Target, a fibronectin type III-like domain-containing protein from Klebsiella (possibly one domain of it): MDALQLRCRLENRAARAGKAVVQLYLRGPETAWSALAEFAAVSVPAHDEAALTLVLPRHALQRWQVPAQEWRLASGPWQLAVGFASDDIRATFDFVLTPDGKISHRG

Starting design, an 85-residue minibinder: MEEVILPYDPNEESILRSVRKLAESALEFLEERKGEPPYSQSMAKRAIKEIRETLEEDGLSEKFRFRVFLTEDGKIDAELIEIIR

Computed backbone of the complex, before any changes:
């Protein structure tokens, strides 16, 4: 399984520069809540933009399997959310993780 | 590789909201994943470092102090304190 990557382009139309702290949240199969999965920061110049790439490790898609007593990829529907805070989400991506570790859209 | 366009306004309110929520989320992650100390501790340490750097770089460290402390029941907690003169 390849690592899941998300490339962000931060656009700052304001007259002051400042740091953006982009946060990724994941909600896994049969789970009612999202949890912090990754974050990264970049300074965005005034009236300009900056690029940022976030890489989700394989571990972020794993859950403890009680019968097997091991960490395994949790297959099924996932939601990735990206924003500047857990209550400031700017985009979401639904995907399905297959048992063999492939990611597909709209399974 | 997908690209997401994120409009951003680096005003004080937005930055403070972002770092407060990152602290909350990272500490929740640490508590929820206690069975994975290297991973959960790494996430929390990275978050604490980033919050401090963000406050300093954006000139907010003179107005706000970020504290990390141990509660009476032994849990790690954090707060952002406004410095009032």
């Amino acid at each position: 399984m390849d690592a899941l990557q998300l490339r962000c382009r931060l656009e700052n139309r304001a007259a002051r520069a400042g740091k953006a702290v982009v946060q990724l949240y994941l909600r896994g199969p049969e789970t009612a809540w999202s949890a912090l999965a990754e974050f990264a920061a970049v300074s965005v110049p005034a009236h300009d933009e900056a690029a940022l790439t976030l890489v989700l490790p394989r571990h972020a898609l794993q859950r403890w399997q009680v019968p097997a007593q091991e960490w395994r990829l949790a297959s099924g529907p996932w939601q990735l959310a990206v924003g500047f805070a857990s209550d400031d989400i700017r985009a979401t991506f639904d995907f399905v993780l297959t048992p063999d570790g492939k990611i597909s859209h709209r399974g | 590789m997908e690209e997401v366009i994120l409009p951003y306004d680096p005003n004080e309110e937005s930055i403070l909201r972002s770092v407060r929520k990152l602290a909350e989320s990272a500490l929740e992650f640490l508590e929820e994943r206690k069975g994975e100390p290297p991973y959960s501790q790494s996430m929390a340490k990275r978050a604490i470092k980033e919050i401090r750097e963000t406050l300093e770089e954006d000139g907010l460290s003179e107005k706000f102090r970020f504290r990390v402390f141990l509660t009476e029941d032994g849990k790690i907690d954090a707060e952002l304190i406004e410095i009032i003169r």

The binder's first strand pairs with the target strand running from Arg7 to Glu11, and the loop after it lies against target Asn12 and Arg16 to Ala20. Two binder helices cover the neighboring surface, which includes target Lys19, Gln23, Tyr25, Leu36 and Phe39. All structures and outcomes here are computational predictions, with nothing measured at the bench.

Each step makes replacements in the current lead, the best binder so far, which is initially the starting design.

## Step 1: positions 8, 32 and 50

In p.Tyr8Asp + p.Glu32Asp + p.Glu50Asp, three binder residues become aspartate. Loop residue Tyr8 rests against target Lys19, Ala20 and Phe84, Glu32 in helix 1 grazes the target, and Glu50 in helix 2 forms a salt bridge with target Lys19.

The set is predicted to be strongly deleterious. Asp8 packs only against target Phe84, Asp32 has no steady contact, and Asp50 lacks the bridge. Trading a packed ring for a charge is plausibly costly, though its share is not isolated.

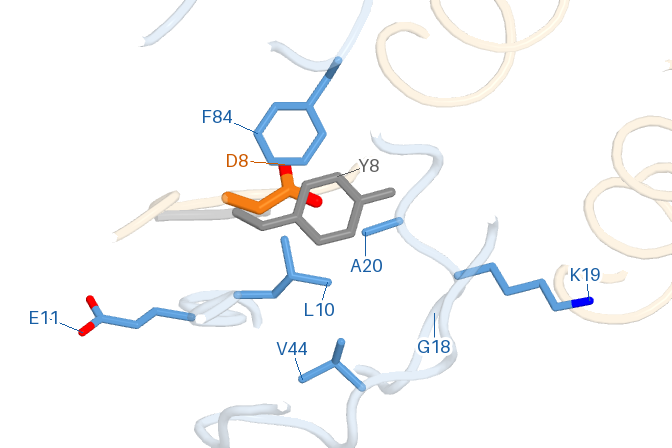
Close-up of p.Tyr8Asp, with the old side chain gray, the new one orange, and target residues including Lys19, Ala20 and Phe84 blue. Throughout, dashed lines are the polar contacts of just the one model drawn; the text goes by what most predictions agree on, which may be fewer bonds.

## Step 2: position 50

Here p.Glu50Asp is made alone. Besides bridging to target Lys19, binder Glu50 lies against target Phe39 and Ala41.

The replacement is computed to be unfavorable. Asp50 retains only target Phe39, suggesting that a side chain one carbon shorter cannot span this patch.

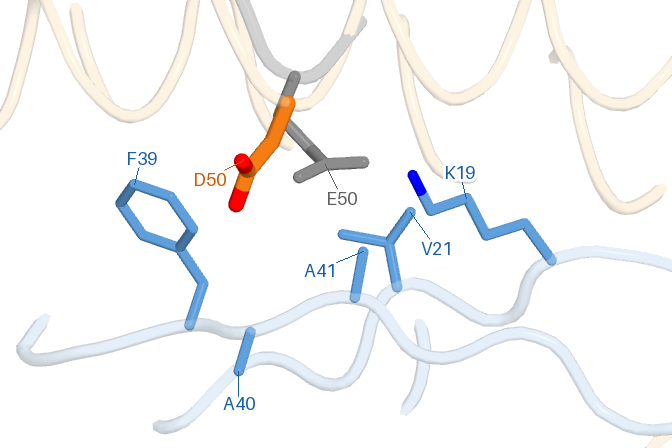
p.Glu50Asp beside target Lys19, Phe39 and Ala41.

## Step 3: positions 1, 2 and 25

Next comes p.Met1Leu + p.Glu2Arg + p.Ser25Gly. The binder's first two residues contact target Arg7, while Ser25 in helix 1 hydrogen-bonds to target Tyr25.

The combination is predicted to be neutral. Binder Arg2 keeps the backbone bond and reaches target Phe93, whereas Leu1 and Gly25 make only glancing contact. The serine's hydrogen bond appears dispensable, unless gains offset its loss.

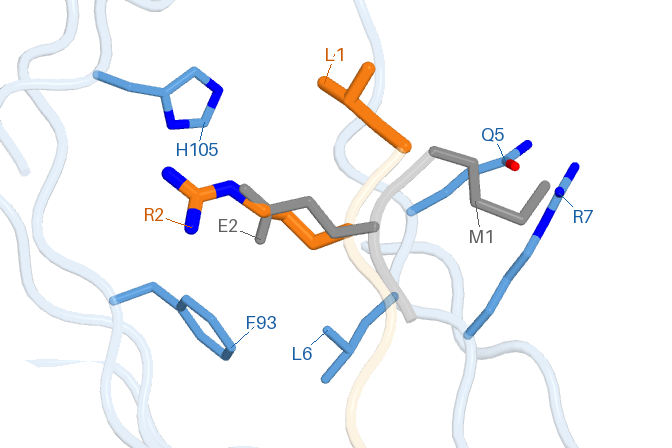
p.Met1Leu + p.Glu2Arg near target Gln5, Arg7 and Phe93.

## Step 4: position 10

The replacement p.Pro10Glu alters a loop proline that nestles against target Asn12, Arg16, Ala17 and Gly18.

It is far inferior by the score. Glu10 loses those contacts and a backbone hydrogen bond to target Arg16, and merely brushes target Phe84. A flexible, charged side chain probably cannot supply the packing this spot needs.

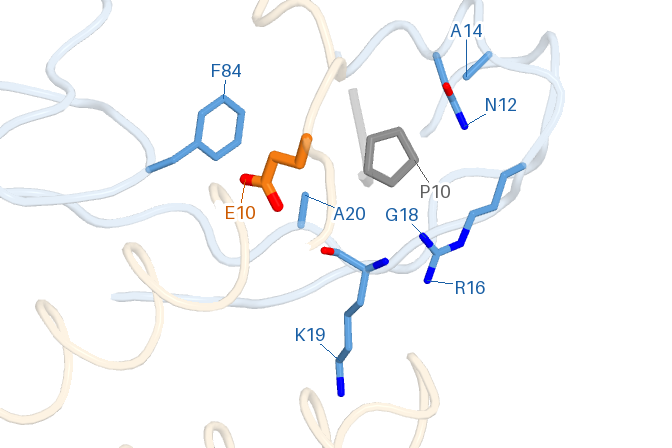
p.Pro10Glu with target Asn12, Arg16, Gly18 and Phe84.

## Step 5: positions 6, 17 and 50

This step makes p.Leu6Lys + p.Arg17Gln + p.Glu50Asp. Strand residue Leu6 sits among target Cys8, Leu10, Val22, Phe84 and Arg90. Binder Arg17 (helix 1) and Glu50 form salt bridges with target Asp87 and Lys19, respectively.

The result is computed to be highly unfavorable. The binder cannot be placed reliably, so its new contacts are unknown. A charge in a largely hydrophobic pocket is a likely cause, on top of the cost of Asp50.

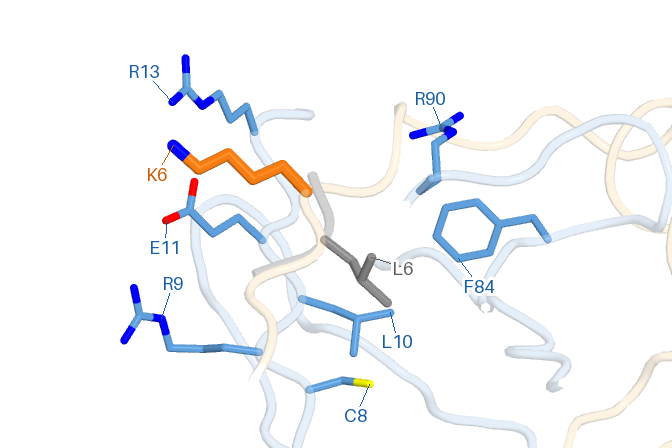
p.Leu6Lys with target Cys8, Leu10, Phe84 and Arg90.

## Step 6: positions 39, 43 and 46

Helix 2 receives p.Tyr39Asp + p.Met43Leu + p.Arg46Ala. Tyr39 touches target His59, Met43 covers target Leu36 and Phe39, and Arg46 pairs with target Glu38 while also holding Phe39.

The trio is predicted to be severely deleterious. None of the new residues keeps a stable contact, so the shorter side chains probably release this end of the helix. Their individual costs cannot be separated.

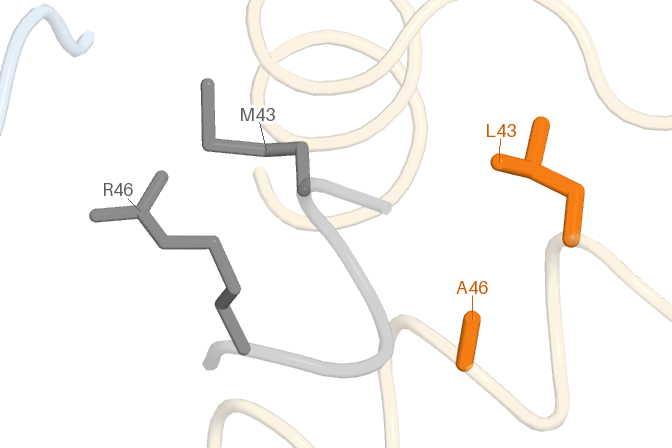
p.Met43Leu + p.Arg46Ala, with the old binder overlaid on the new pose and no target residue near enough to draw.

## Step 7: positions 25, 26 and 29

Helix 1 receives p.Ser25Ile + p.Ala26Met + p.Phe29Gly. Ser25 contacts target Tyr25 and Leu36, and the other two positions skim that leucine.

The variant is inferior by the score. Ile25 packs without the hydrogen bond, Met26 gains nothing, and Gly29 loses touch. Binder Arg33 and Tyr39 also slip off target Trp71 and His59, perhaps because added bulk or a flexible glycine disturbs the helix.

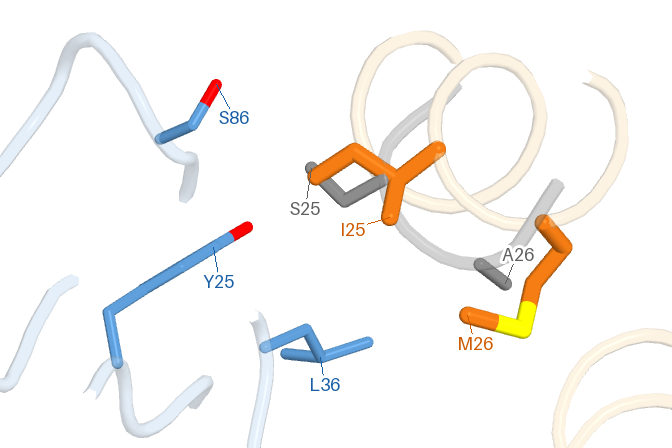
p.Ser25Ile + p.Ala26Met beside target Tyr25, Leu36 and Ser86.

## Step 8: positions 5, 25 and 54

The replacements are p.Ile5Asp + p.Ser25Glu + p.Thr54Tyr. Strand residue Ile5 lies across target Arg9 and Glu11, Ser25 bonds to target Tyr25, and Thr54 in helix 2 touches target Lys19.

Together they are computed to be strongly unfavorable. Asp5 trades packing for a salt bridge to target Arg9, Glu25 lacks the hydrogen bond, and Tyr54 adds target Val21. Aspartate's poor fit to strands may contribute, but the contacts single out no cause.

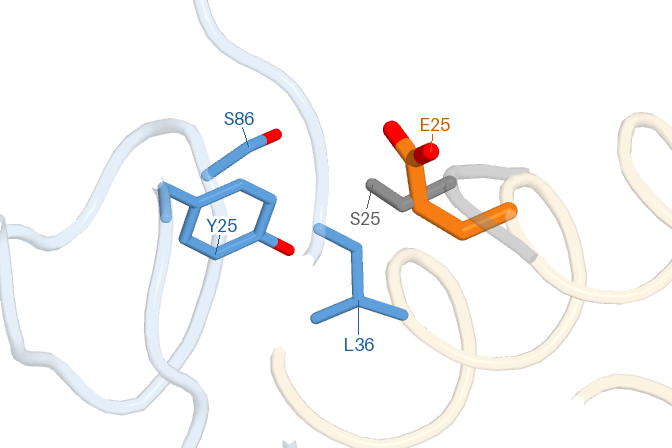
p.Ser25Glu facing target Tyr25, Leu36 and Ser86.

## Step 9: position 58

With p.Asp58Asn, an acid in helix 2 becomes an amide. Asp58 touches target Gly18 and Lys19 and hydrogen-bonds to the latter's backbone.

The replacement is predicted to be beneficial, and this design becomes the current lead. Asn58 keeps the bond, while binder Tyr8 shifts its packing from target Lys19 to Asn12, Gly18 and Val44. An uncharged group that both donates and accepts hydrogen bonds may suit the target backbone better.

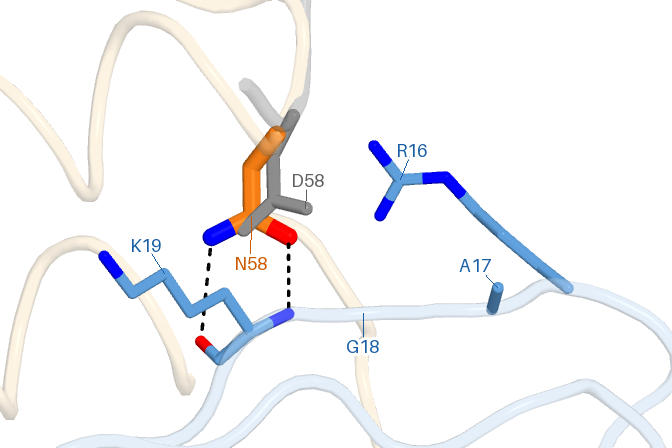
p.Asp58Asn beside target Arg16 to Lys19.

## Step 10: position 10

The replacement p.Pro10Leu changes a proline that now contacts target Asn12, Ala14, Arg16 and Ala17.

It is level with the current lead by the score. Leu10 settles against target Asn12, Gly18, Lys19 and Ala20. The contrast with glutamate suggests that nonpolar packing matters more than the proline ring.

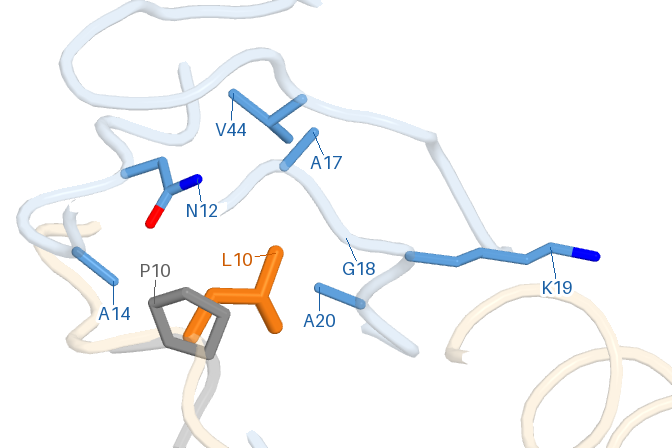
p.Pro10Leu among target Asn12, Gly18, Lys19 and Ala20.

## Step 11: positions 6, 8 and 17

This step combines p.Leu6Phe + p.Tyr8Phe + p.Arg17Met. Binder Leu6 and Tyr8 both touch target Phe84, the tyrosine also bonds to the target Lys19 backbone, and Arg17 pairs with target Asp87.

The effect is predicted to be neutral. Phe6 occupies the pocket, exchanging target Val22 for Val82. Phe8 stays packed without the hydroxyl bond, and Met17 has no lasting contact. Preserved hydrophobic packing probably explains the tolerance.

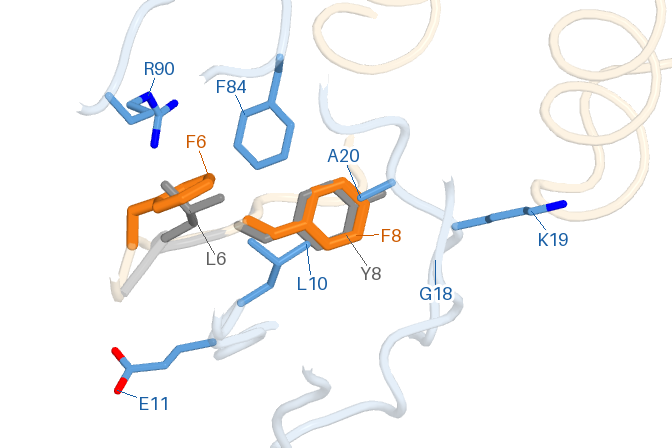
p.Leu6Phe + p.Tyr8Phe with target Leu10, Ala20 and Phe84.

## Step 12: positions 36, 50 and 57

In p.Glu36Asp + p.Glu50Gln + p.Glu57Ile, three binder glutamates change. Loop residue Glu36 touches target Trp71, and the other two, in helix 2, form salt bridges with target Lys19.

The set is computed to be neither favorable nor unfavorable. Asp36 keeps its contact, Gln50 lies on target Val21 and Phe39, and Ile57 on target Lys19. Both bridges vanish, implying that they contribute little.

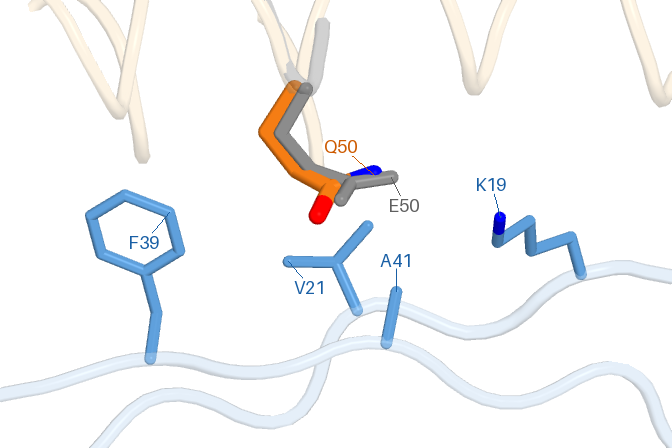
p.Glu50Gln near target Lys19, Val21 and Phe39.

## Step 13: position 7

The replacement p.Pro7Lys affects a strand residue whose backbone hydrogen-bonds to target Arg90.

It is predicted to be neutral. Lys7 makes the same bond, which presumably depends little on the side chain.

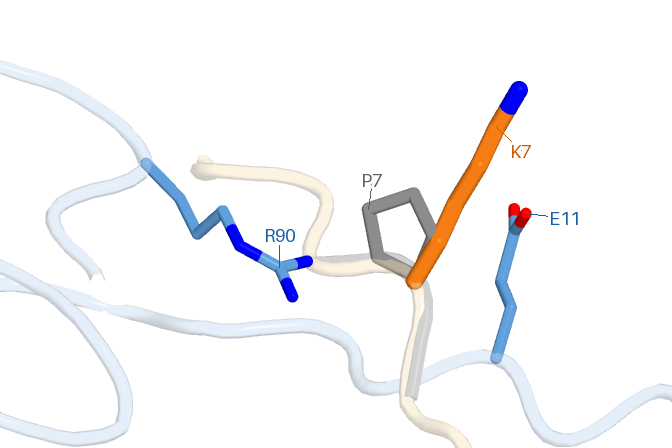
p.Pro7Lys with target Glu11 and Arg90.

## Step 14: position 4

With p.Val4Tyr, a ring replaces a strand valine that touches target Leu6 and Phe93.

The variant is comparable by the score. Tyr4 meets target Leu6 and Ala91, and its intact backbone bonds to target Arg7 and Arg9 likely keep the strand in place.

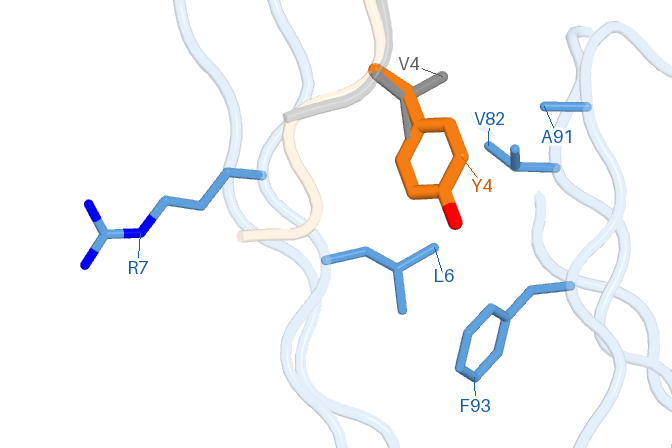
p.Val4Tyr beside target Leu6, Ala91 and Phe93.

## Step 15: position 50

Now p.Glu50Gln is made alone. Glu50 bridges to target Lys19 and covers target Val21, Phe39 and Ala41.

The replacement is predicted to be neutral. Gln50 loses the bridge but keeps all the packing. Set beside aspartate, this suggests that length matters more than charge.

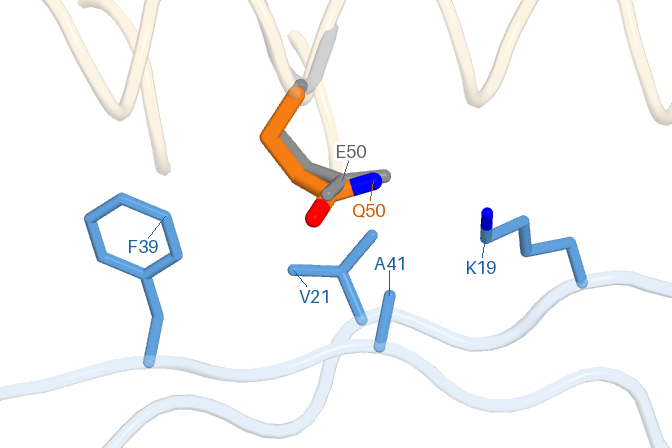
p.Glu50Gln with target Lys19, Val21, Phe39 and Ala41.

## Step 16: position 6

The replacement p.Leu6Ile reshapes the side chain lying among target Cys8, Leu10, Val22, Phe84 and Arg90.

It is computed to make little difference. Ile6 gives up target Cys8 and Val22, but the remaining packing and strand pairing apparently suffice.

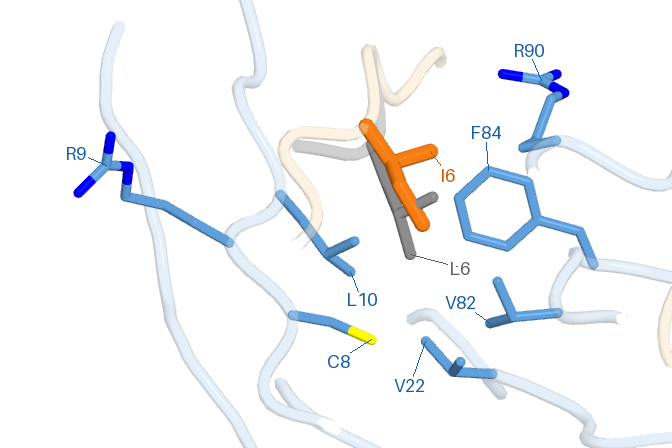
p.Leu6Ile among target Cys8, Leu10, Val22 and Phe84.

## Step 17: position 3

Next is p.Glu3Val, at a strand residue that leans on target Arg9.

It is about equal by the score. Val3 touches target Arg7, Cys8 and Arg9, and the contacts do not explain why this brings no gain.

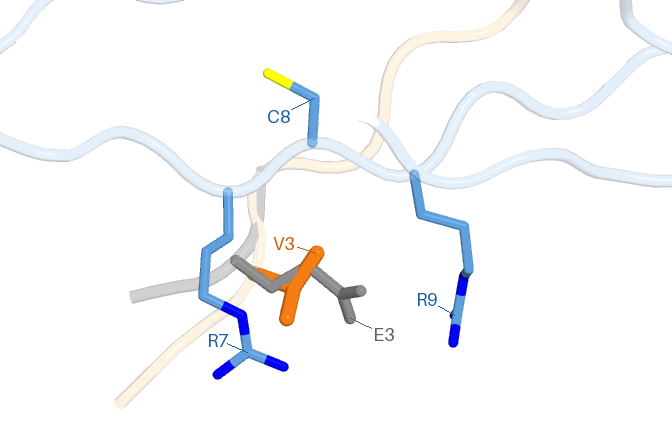
p.Glu3Val alongside target Arg7, Cys8 and Arg9.

## Step 18: positions 2, 29 and 50

This step makes p.Glu2Ser + p.Phe29Tyr + p.Glu50Gln. Glu2 now only grazes target Leu6 and Arg7, Phe29 skims target Leu36, and Glu50 pairs with target Lys19.

The combination is predicted to be neutral. Ser2 and Tyr29 remain marginal and Gln50 stays packed, so probably little of importance changes.

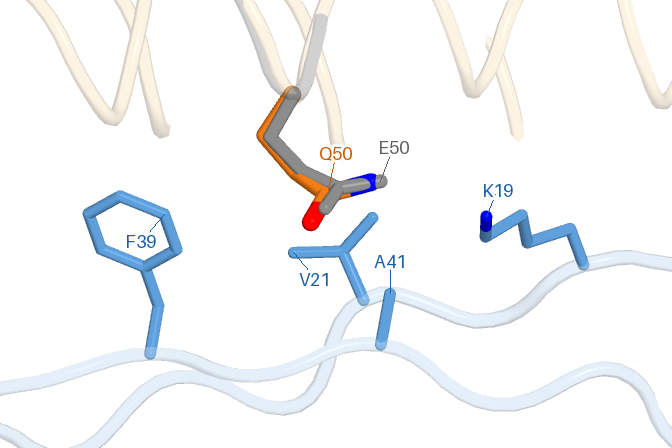
p.Glu50Gln against target Val21, Phe39 and Ala41.

## Step 19: positions 2, 29 and 57

The replacements are p.Glu2Lys + p.Phe29Met + p.Glu57Gln. Binder Glu2 and Phe29 touch the target only lightly, while Glu57 forms a salt bridge with target Lys19.

The variant is superior by the score and becomes the current lead. Lys2 makes backbone bonds with target Gln5 and Arg7 and rests on target Phe93. Gln57 hydrogen-bonds to target Lys19, and Met29 stays peripheral. Longer strand pairing may help, but no replacement can be credited individually.

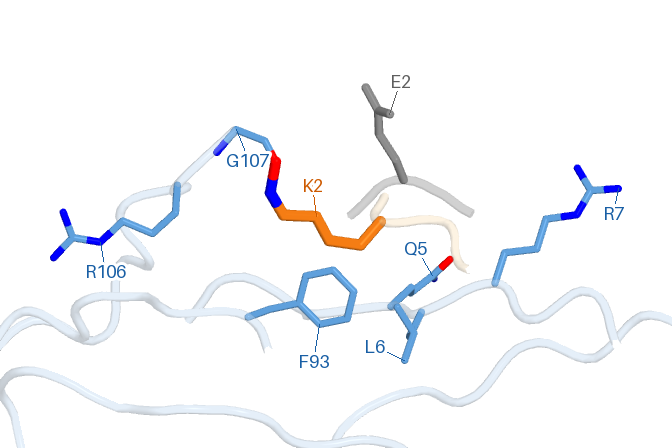
p.Glu2Lys beside target Gln5, Arg7 and Phe93.

## The resulting design

The best design carries p.Glu2Lys + p.Phe29Met + p.Glu57Gln + p.Asp58Asn. It is far superior to the start by the score, and its interface is predicted with confidence.

Its sequence: MKEVILPYDPNEESILRSVRKLAESALEMLEERKGEPPYSQSMAKRAIKEIRETLEQNGLSEKFRFRVFLTEDGKIDAELIEIIR

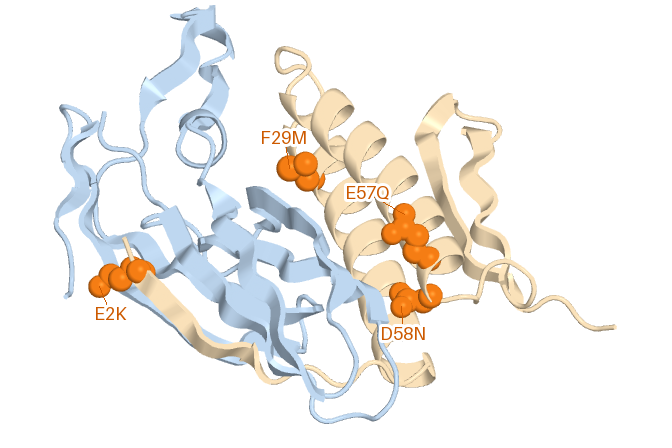
The whole final complex, with the target pale blue, the binder pale orange, and side chains that differ from the start as orange spheres.

## What this target wants

The predictions favor a binder strand paired along target Gln5 to Glu11, with considerable side-chain freedom at binder positions 3, 4 and 7. Nonpolar anchors appear to carry this region: leucine, isoleucine or phenylalanine at 6, an aromatic ring at 8, and proline or leucine at 10. Every variant with a charge at one of these anchors fares much worse, though only position 10 is tested alone.

On helix 2, the predictions favor keeping Tyr39, Met43 and Arg46 as a group, facing target His59, Leu36, Glu38 and Phe39. Near target Lys19, reach and hydrogen bonding seem to count for more than salt bridges. Binder position 50 takes glutamate or glutamine but suffers with aspartate, 58 prefers asparagine to aspartate, and 57 accepts glutamine. Larger residues at 25, glycine at 29 and aspartate at 5 appear only in losing combinations, so the case for avoiding them is tentative.